The target is a rubrerythrin diiron-binding domain-containing protein from Erysipelotrichales. The site is a mostly helical surface with a hydrophobic middle, charged patches around it and the C-terminal tail along one edge. The binder is a 65-residue minibinder that lays its second and third helices across this surface.

Target sequence: MNREQLQSYIYTEKLLAQLYRQAAAMATLQSERQVLLAFARDAEQNANYLNHFYREEFGTNFDPMIPEGNIQGTYRDLLNEIQKQELASYLELRKLTYNQGNIELRETIRAITDVKLGHILTLLAIVTNMNTPGEERTQKFFK

Starting binder: MTNLEKLRKLVGAPDDDLADGGREFVKFAISSGSSSLSAEDYAEFVRLAGAIAMRFRAKKDRRLR

This is the structural model for those sequences.
């Protein structure tokens, strides 16, 4: 993994943490809010694990500026954006484990991708509940 | 087999198979689209997905501590 790739993945996890916190603030169901807050904490931890390897290789943290409040739209729109970001970075990181000779980094990336897969599964469940416009969401989550 | 039934089966998989099974489930669920679930079945779907997410987090914590 080169420097720019590692920076991109650290940035993505920090961005995801922010987006998860934004989504949690928009959630009307307490159960969804708590799950999304837990996922924000997971993303921050993922960024910290990747920053460990960045420090080991390059001698400093990568602490980028994360733009605030850029995603406009409904709760569903935001969850869909988060899912796109999670899936894209999951696929990229998963490819890197096939070619990564550093065992510690490979195991860390595999653990991160597993956690991200859990996020993707859960977002799919929540978003699927919202796929039917005009139906009462609180009484029927899926049709 | 419904997506809910597939997810129930996945929750029962050994930890070593969970990541590959989860990846295949996501690929299938996205390609097959959404289905109607009762409120009870929706709650179960979210619960099972959350359980898998918690298993992945627990495995990460053991591995990276």
């Amino acid at each position: 993994m080169n420097r720019e790739q590692l920076q991109s993945y650290i940035y993505t996890e920090k961005l995801l943490a922010q987006l998860y916190r934004q989504a949690a603030a928009m959630a009307t169901l307490q159960s969804e809010r708590q799950v999304l807050l837990a996922f924000a904490r997971d993303a921050e931890q993922n960024a910290n694990y990747l920053n460990h390897f960045y420090r080991e290789e390059f001698g400093t943290n990568f602490d980028p500026m994360i733009p605030e409040g850029n995603i406009q739209g409904t709760y569903r729109d935001l969850l869909n954006e988060i899912q796109k970001q999670e899936l894209a970075s999951y696929l990229e990181l998963r490819k890197l484990t096939y070619n990564q000779g550093n065992i510690e980094l490979r195991e860390t990336i595999r653990a991160i991708t597993d956690v991200k897969l859990g996020h993707i599964l859960t977002l799919l469940a929540i978003v699927t509940n919202m796929n039917t416009p005009g139906e009462e969401r609180t009484q029927k989550f899926f049709k | 087999m419904t997506n809910l039934e597939k997810l129930r089966k996945l929750v029962g998989a050994p930890d070593d198979d969970l990541a590959d099974g989860g990846r295949e489930f996501v690929k299938f669920a996205i390609s097959s689209g959404s289905s109607s679930l009762s409120a009870e079945d929706y709650a179960e779907f979210v619960r099972l997905a959350g359980a898998i997410a918690m298993r992945f987090r627990a495995k990460k914590d053991r591995r990276l501590r």

Every structure here is a model, and every verdict on binding is a prediction computed from it, not a measurement. Each mutation is made in the binder and compared with the running best, which changes only when a mutant beats it.

### Mutant 1: F56N

Binder F56, on helix 3, lies against target D114, V115, L117 and G118. Swapping it for asparagine is expected to reduce affinity sharply. The model finds no reliable placement for this mutant. A glycine such as G118 leaves a hollow on a helix surface, and a small polar amide probably cannot cover it as a phenyl ring does.

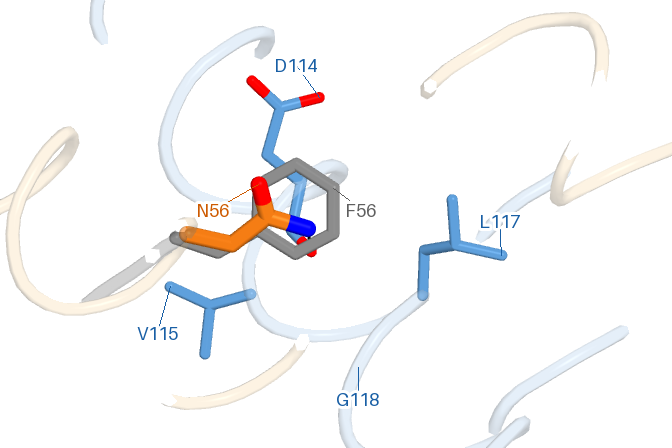
F56N, with the old side chain in gray, the new one in orange, and target D114, V115, L117 and G118 in blue. The close-ups each come from a single predicted structure, whose polar contacts are dashed; only those that persist from model to model count as bonds in the text.

### Mutant 2: Y42R

Early in helix 3, binder Y42 hydrogen-bonds to target E32 and rests against N129. Arginine gives a large predicted gain and becomes part of the running best. It keeps only the N129 contact, but the binder shifts, bringing its V26 onto target L117 and its V46 onto N129. With no salt bridge from R42, the benefit likely comes from the binder reseating once the ring is gone.

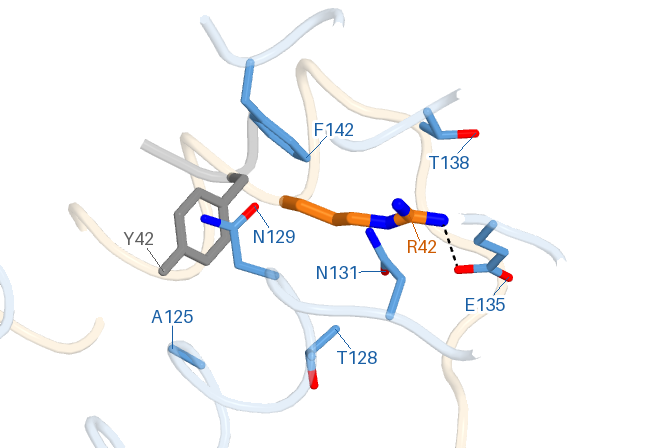
Y42R among target residues including T128, N129, E135 and F142.

### Mutant 3: V46A

One turn along helix 3, binder V46 touches target A125 and N129. The alanine mutant comes out behind in the prediction. A46 only grazes A125, suggesting that the shorter side chain gives up packing that nothing else replaces in this design.

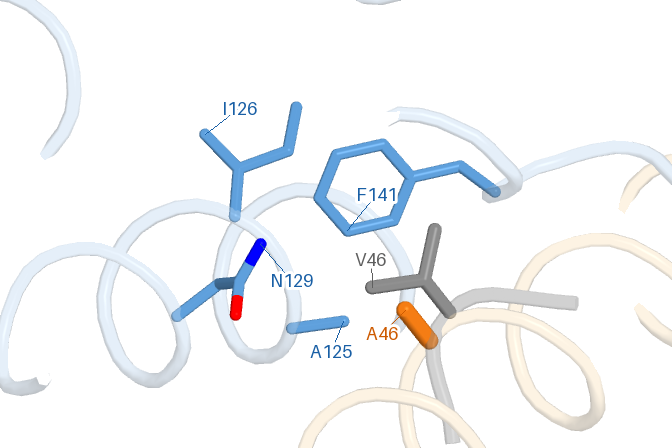
V46A beside target A125, I126, N129 and F141.

### Mutant 4: L64W

Binder L64, at the far end of helix 3, nestles among target Y49, T108 and A111. Tryptophan is predicted to be strongly deleterious. It reaches the same residues, but binder K60 loses target A111, and binder R63 trades its salt bridge with E107 for a hydrogen bond to the target backbone at E104. The bulky indole seems to fit only by displacing its neighbors.

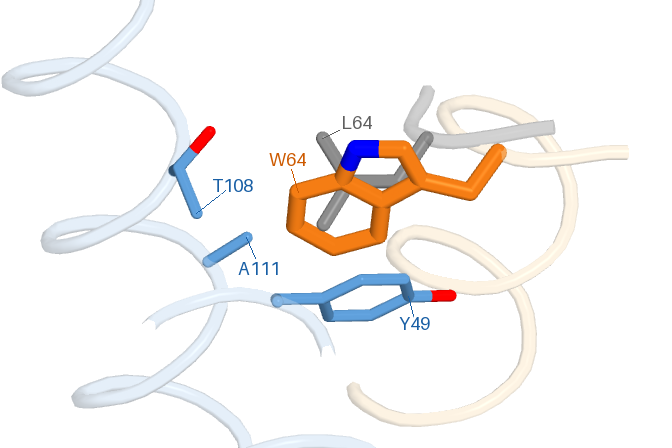
L64W with target Y49, T108 and A111.

### Mutant 5: R57Y

On helix 3, binder R57 lies against target D42 and forms a salt bridge with it. Tyrosine brings a large predicted loss, and no dependable pose emerges. The mutation removes the charge that pairs with the aspartate, and a rigid ring may be hard to fit where a flexible chain sits.

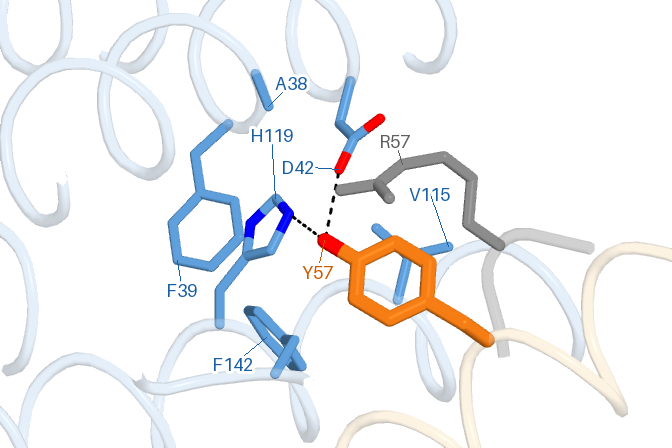
R57Y near target residues including F39, D42, V115 and H119.

### Mutant 6: F56W

In the running best, binder F56 covers target D114, L117 and G118. Enlarging it to tryptophan is expected to reduce affinity greatly. The binder can no longer be placed with confidence. Being aromatic is apparently not enough, and the hollow over G118 may be too small for an indole.

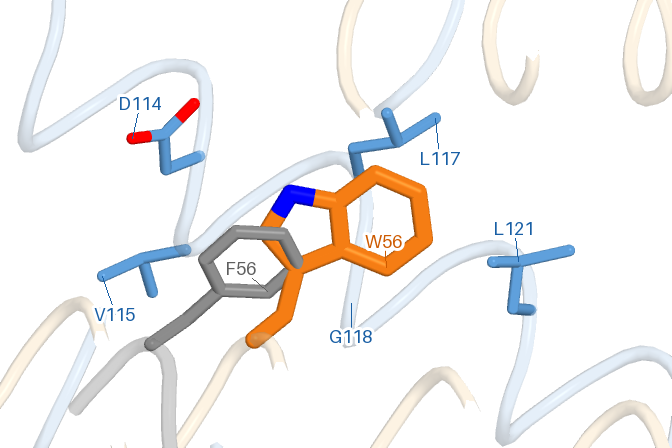
F56W with target D114, V115, L117, G118 and L121.

### Mutant 7: L37F

Binder L37 sits in the loop before helix 3 and only brushes target T128. Phenylalanine is predicted to be deleterious. The ring makes no consistent contact with the target, so its extra hydrophobic area adds nothing there. So little contact is lost, however, that the interface does not really explain the result.

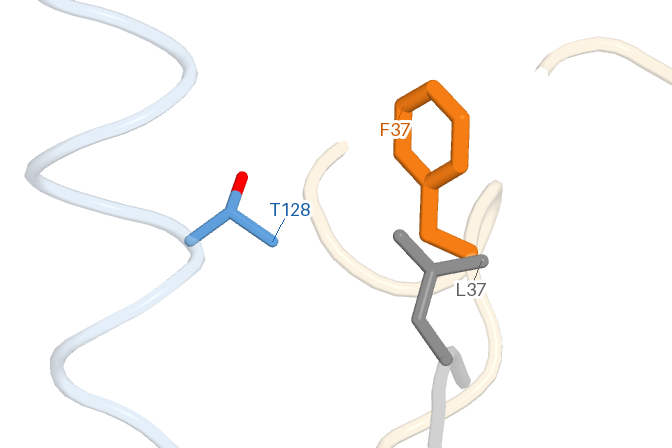
L37F and target T128.

### Mutant 8: F56G

This mutation deletes the binder ring that covers target D114, L117 and G118. The mutant comes out far behind in the prediction, without a trustworthy pose. Glycine offers no side chain for packing and also tends to destabilize helices. Together with asparagine and tryptophan, it suggests that this position needs a hydrophobic group of about phenylalanine's size.

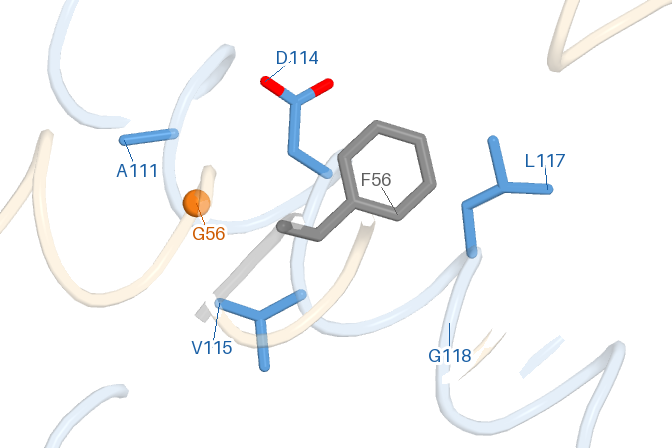
F56G facing target A111, D114, V115, L117 and G118.

### Mutant 9: R57L

Leucine replaces the binder arginine that pairs with target D42. The result is a predicted loss, though a milder one than with tyrosine. L57 finds nonpolar contacts with target F39, V115 and G118, and binder V46 gains T128, but binder F45, A49 and F56 lose target A125, L121 and G118, respectively. Leucine seems easier to accommodate than a ring, yet its packing does not make up for the salt bridge.

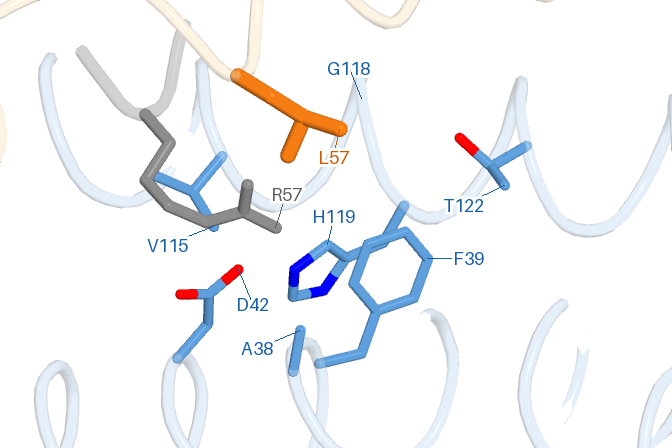
R57L among target residues including F39, D42, V115 and G118.

### Mutant 10: R57W

Here the same arginine, with its salt bridge to target D42, gives way to tryptophan. This is predicted to be highly deleterious, and the model cannot settle on a binding mode. As with tyrosine, the likely cause is lost charge pairing compounded by rigid bulk.

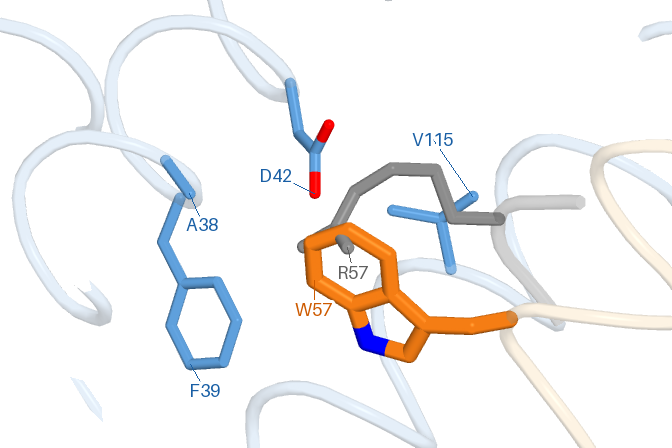
R57W with target A38, F39, D42 and V115.

### Mutant 11: L64G

Glycine removes the binder side chain lodged among target Y49, T108 and A111. A large predicted loss follows. G64 has no lasting contact, while binder K60 loses target Y49 and binder A49 loses target L121. New contacts from binder R23 to target L91 and from binder F56 to L121 do not compensate. Leucine probably anchors this end of the helix, filling a space that glycine leaves empty and tryptophan crowds.

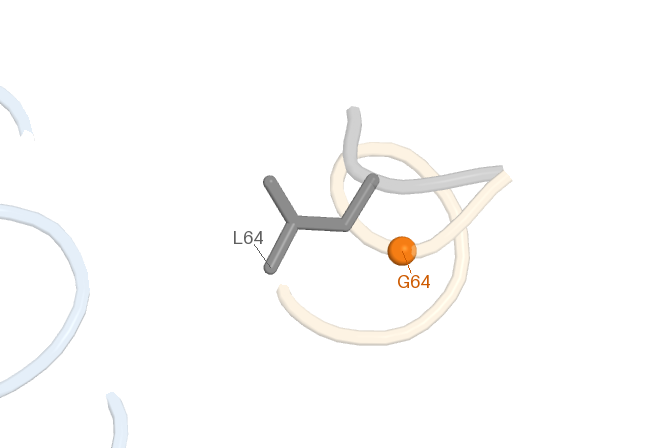
L64G, with the old binder laid onto the new pose and no target residue near enough to draw.

### Mutant 12: I52G

Binder I52, midway along helix 3, leans on target L121, as does binder F25 from helix 2. Glycine is expected to reduce affinity severely. There is no reliable pose to inspect, but a gap in the hydrophobic cluster around L121 and a floppier helix are both plausible causes.

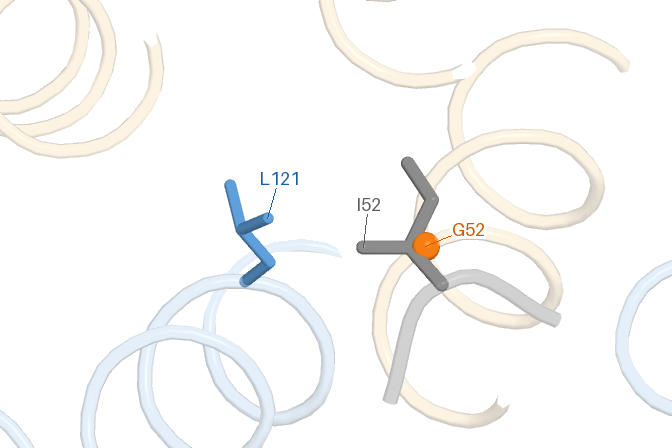
I52G next to target L121.

### Mutant 13: A19W

On helix 2, binder A19 makes only glancing contact with target D114 and L117. Tryptophan comes out far behind in the prediction. It reaches target R94 and hydrogen-bonds to T113, while binder I30 gains target Q83 and binder K59 pairs with D114. However, binder F45, V46 and F56 lose target A125, N129 and G118, respectively, and binder R63 approaches the like-charged target R110. The large ring may pry helix 3 out of its seat.

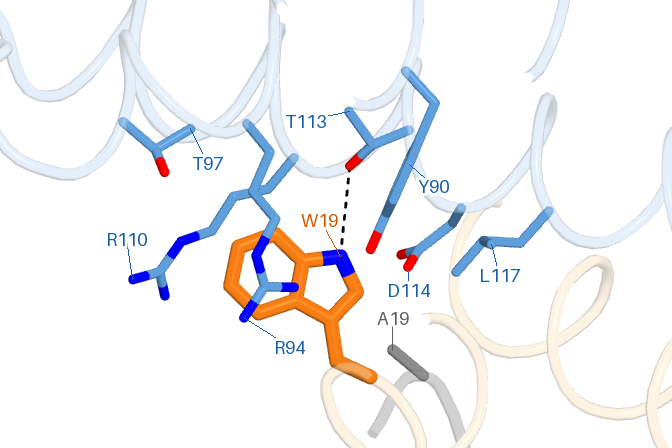
A19W among target residues including R94, T113, D114 and L117.

### Mutant 14: R42V

Binder R42, carried forward from mutant 2, rests against target N129. Valine is expected to enhance affinity substantially, and this mutant becomes the running best. V42 touches both T128 and N129. Binder I30, A39 and K59 gain target Q83, E136 and D114, respectively, although binder K60 lets go of target Q45 and Y49. The progression from tyrosine through flexible arginine to valine suggests that less obstructive bulk here lets the binder sit more snugly.

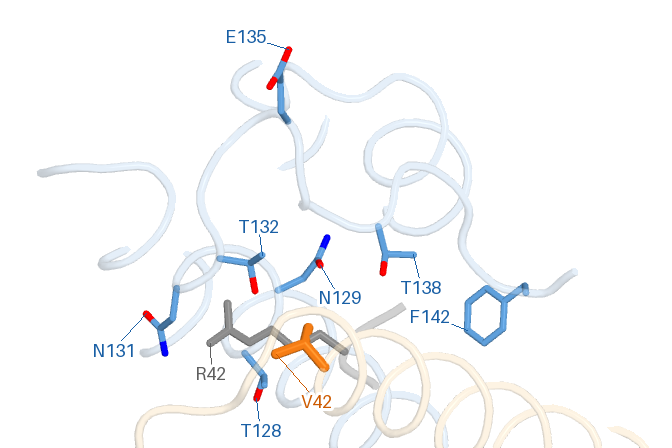
R42V near target residues including T128, N129, T132 and E135.

### Mutant 15: R23E

Binder R23, on helix 2, lies against target Y90 and R94, placing positive charge beside positive charge. Glutamate is predicted to be beneficial and joins V42 in the running best. E23 keeps both contacts and adds a hydrogen bond to Y90 and a salt bridge to R94, while binder A29 gains target L124. Turning repulsion into attraction is the likely reason.

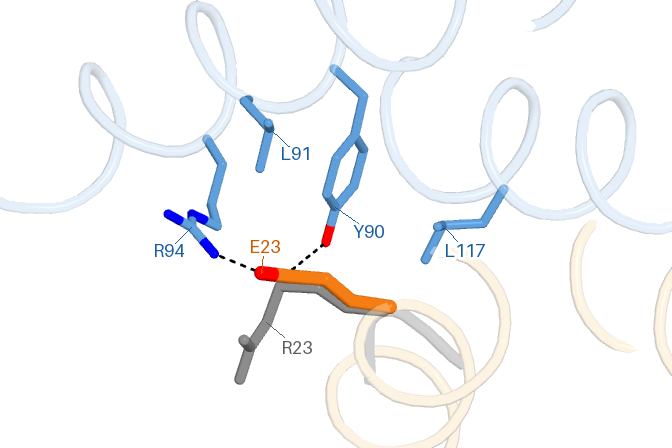
R23E with target Y90, L91, R94 and L117.

### Mutant 16: E23D

Aspartate shortens the binder side chain that engages target Y90 and R94 by one methylene. The change is expected to reduce affinity. D23 retains the hydrogen bond and salt bridge, but binder A29, F56 and K59 lose target L124, G118 and D114, respectively, as other contacts form with target L121, L117 and Q45. The binder may have to move to keep the shorter acid paired, at a net cost in packing.

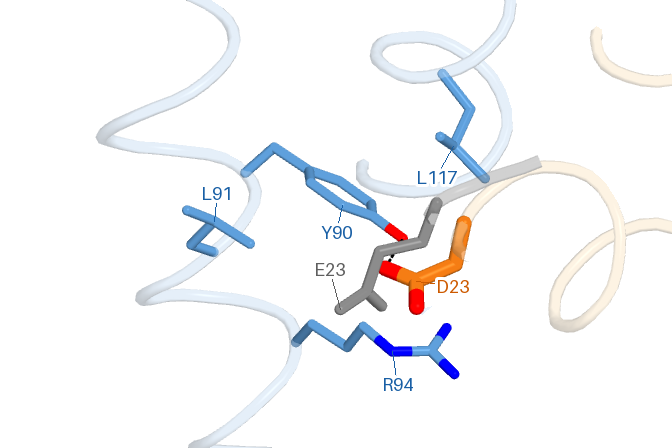
E23D beside target Y90, L91, R94 and L117.

### Mutant 17: R63L

Near the end of helix 3, binder R63 forms salt bridges with target E107 and D114, and touches A111 and the like-charged R110. Leucine gives a predicted loss. It contacts only E107. Binder K59 now forms a salt bridge with D114, but binder F56 slips off target G118. Pairing with the acids apparently outweighs any repulsion from R110.

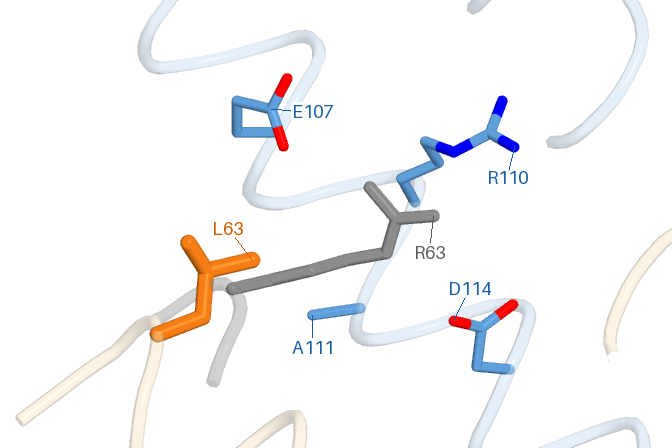
R63L with target E107, R110, A111 and D114.

### Mutant 18: A53R

Binder A53, in the middle of helix 3, sits against target G118 and F142. Arginine comes out behind in the prediction. It contacts target F39, G118 and K143 and hydrogen-bonds to the backbone of F142 and K143. Other binder residues gain target L91, L117 and L124, but binder A29, K59 and R63 lose their packing against L124, D114 and R110. Bonds to a probably mobile chain end may not repay squeezing a long, charged side chain into this spot.

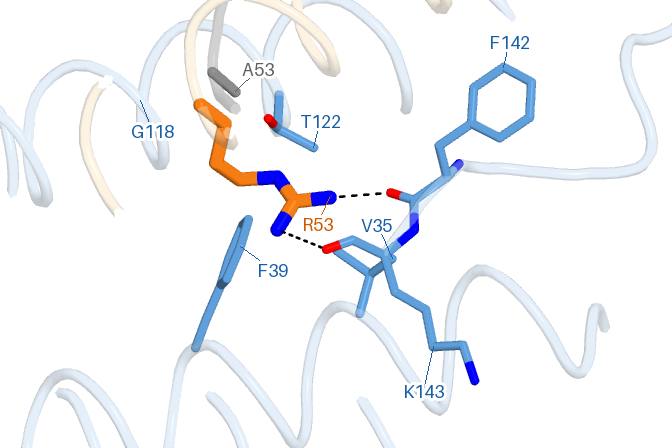
A53R among target residues including F39, G118, F142 and K143.

### Mutant 19: V46S

Binder V46 now touches target A125, N129, T138 and F141. Serine is predicted to be neutral, so the running best keeps valine. S46 holds only F141, and binder A39 loses target E136. In exchange, binder S34 hydrogen-bonds to target N131, and binder F45 and F56 gain target L124 and L121. These adjustments may offset the lost packing. V46A shows no such compensation, but it sits in a different background, so the two are not directly comparable.

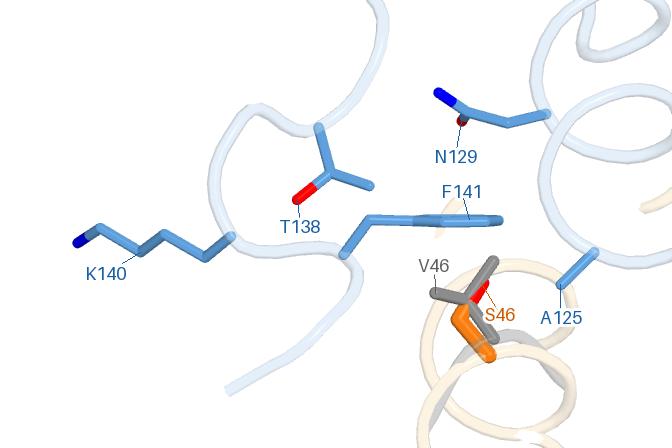
V46S with target A125, N129, T138, K140 and F141.

### The overall best

The best design is mutant 15, which is R23E+Y42V relative to the start. It comes out far ahead of the start in the prediction, with a confidently modeled interface.

Final sequence: MTNLEKLRKLVGAPDDDLADGGEEFVKFAISSGSSSLSAEDVAEFVRLAGAIAMRFRAKKDRRLR

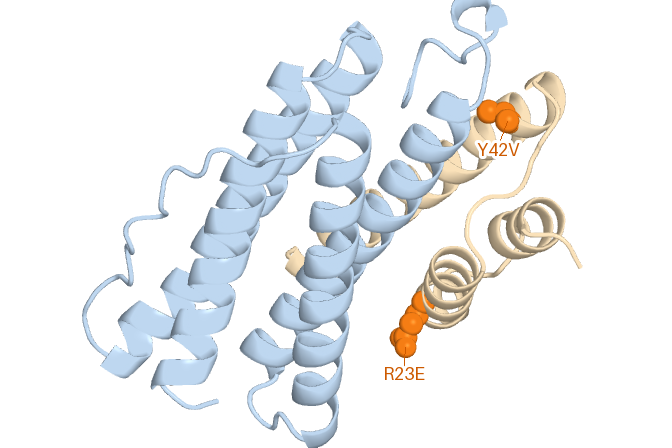
The final complex, with the target in pale blue, the binder in pale orange and the side chains of R23E+Y42V as orange spheres.

### What this target wants

The predictions favor a closely fitted hydrophobic center over target L117, G118, L121, L124 and A125. That means phenylalanine at binder position 56, isoleucine at 52 and a small residue at 53, with binder F25, V26, F45 and A49 completing the modeled patch. Helix 3 does best with a compact valine at 42, against target T128 and N129, and leucine at 64, against target Y49, T108 and A111. Valine also suits binder position 46, though serine is tolerated in the final background.

Around that center, the predictions favor complementary charges with enough reach: binder E23 for target R94 and Y90, binder R57 for target D42, and binder R63 for target E107 and D114. They disfavor trading those arginines for hydrophobic residues, shortening the glutamate, cutting hydrophobic anchors down to glycine, and introducing bulkier aromatics at binder positions 19, 37, 56, 57 or 64. Judge each mutation across the whole interface, since new local contacts can come at the expense of packing elsewhere.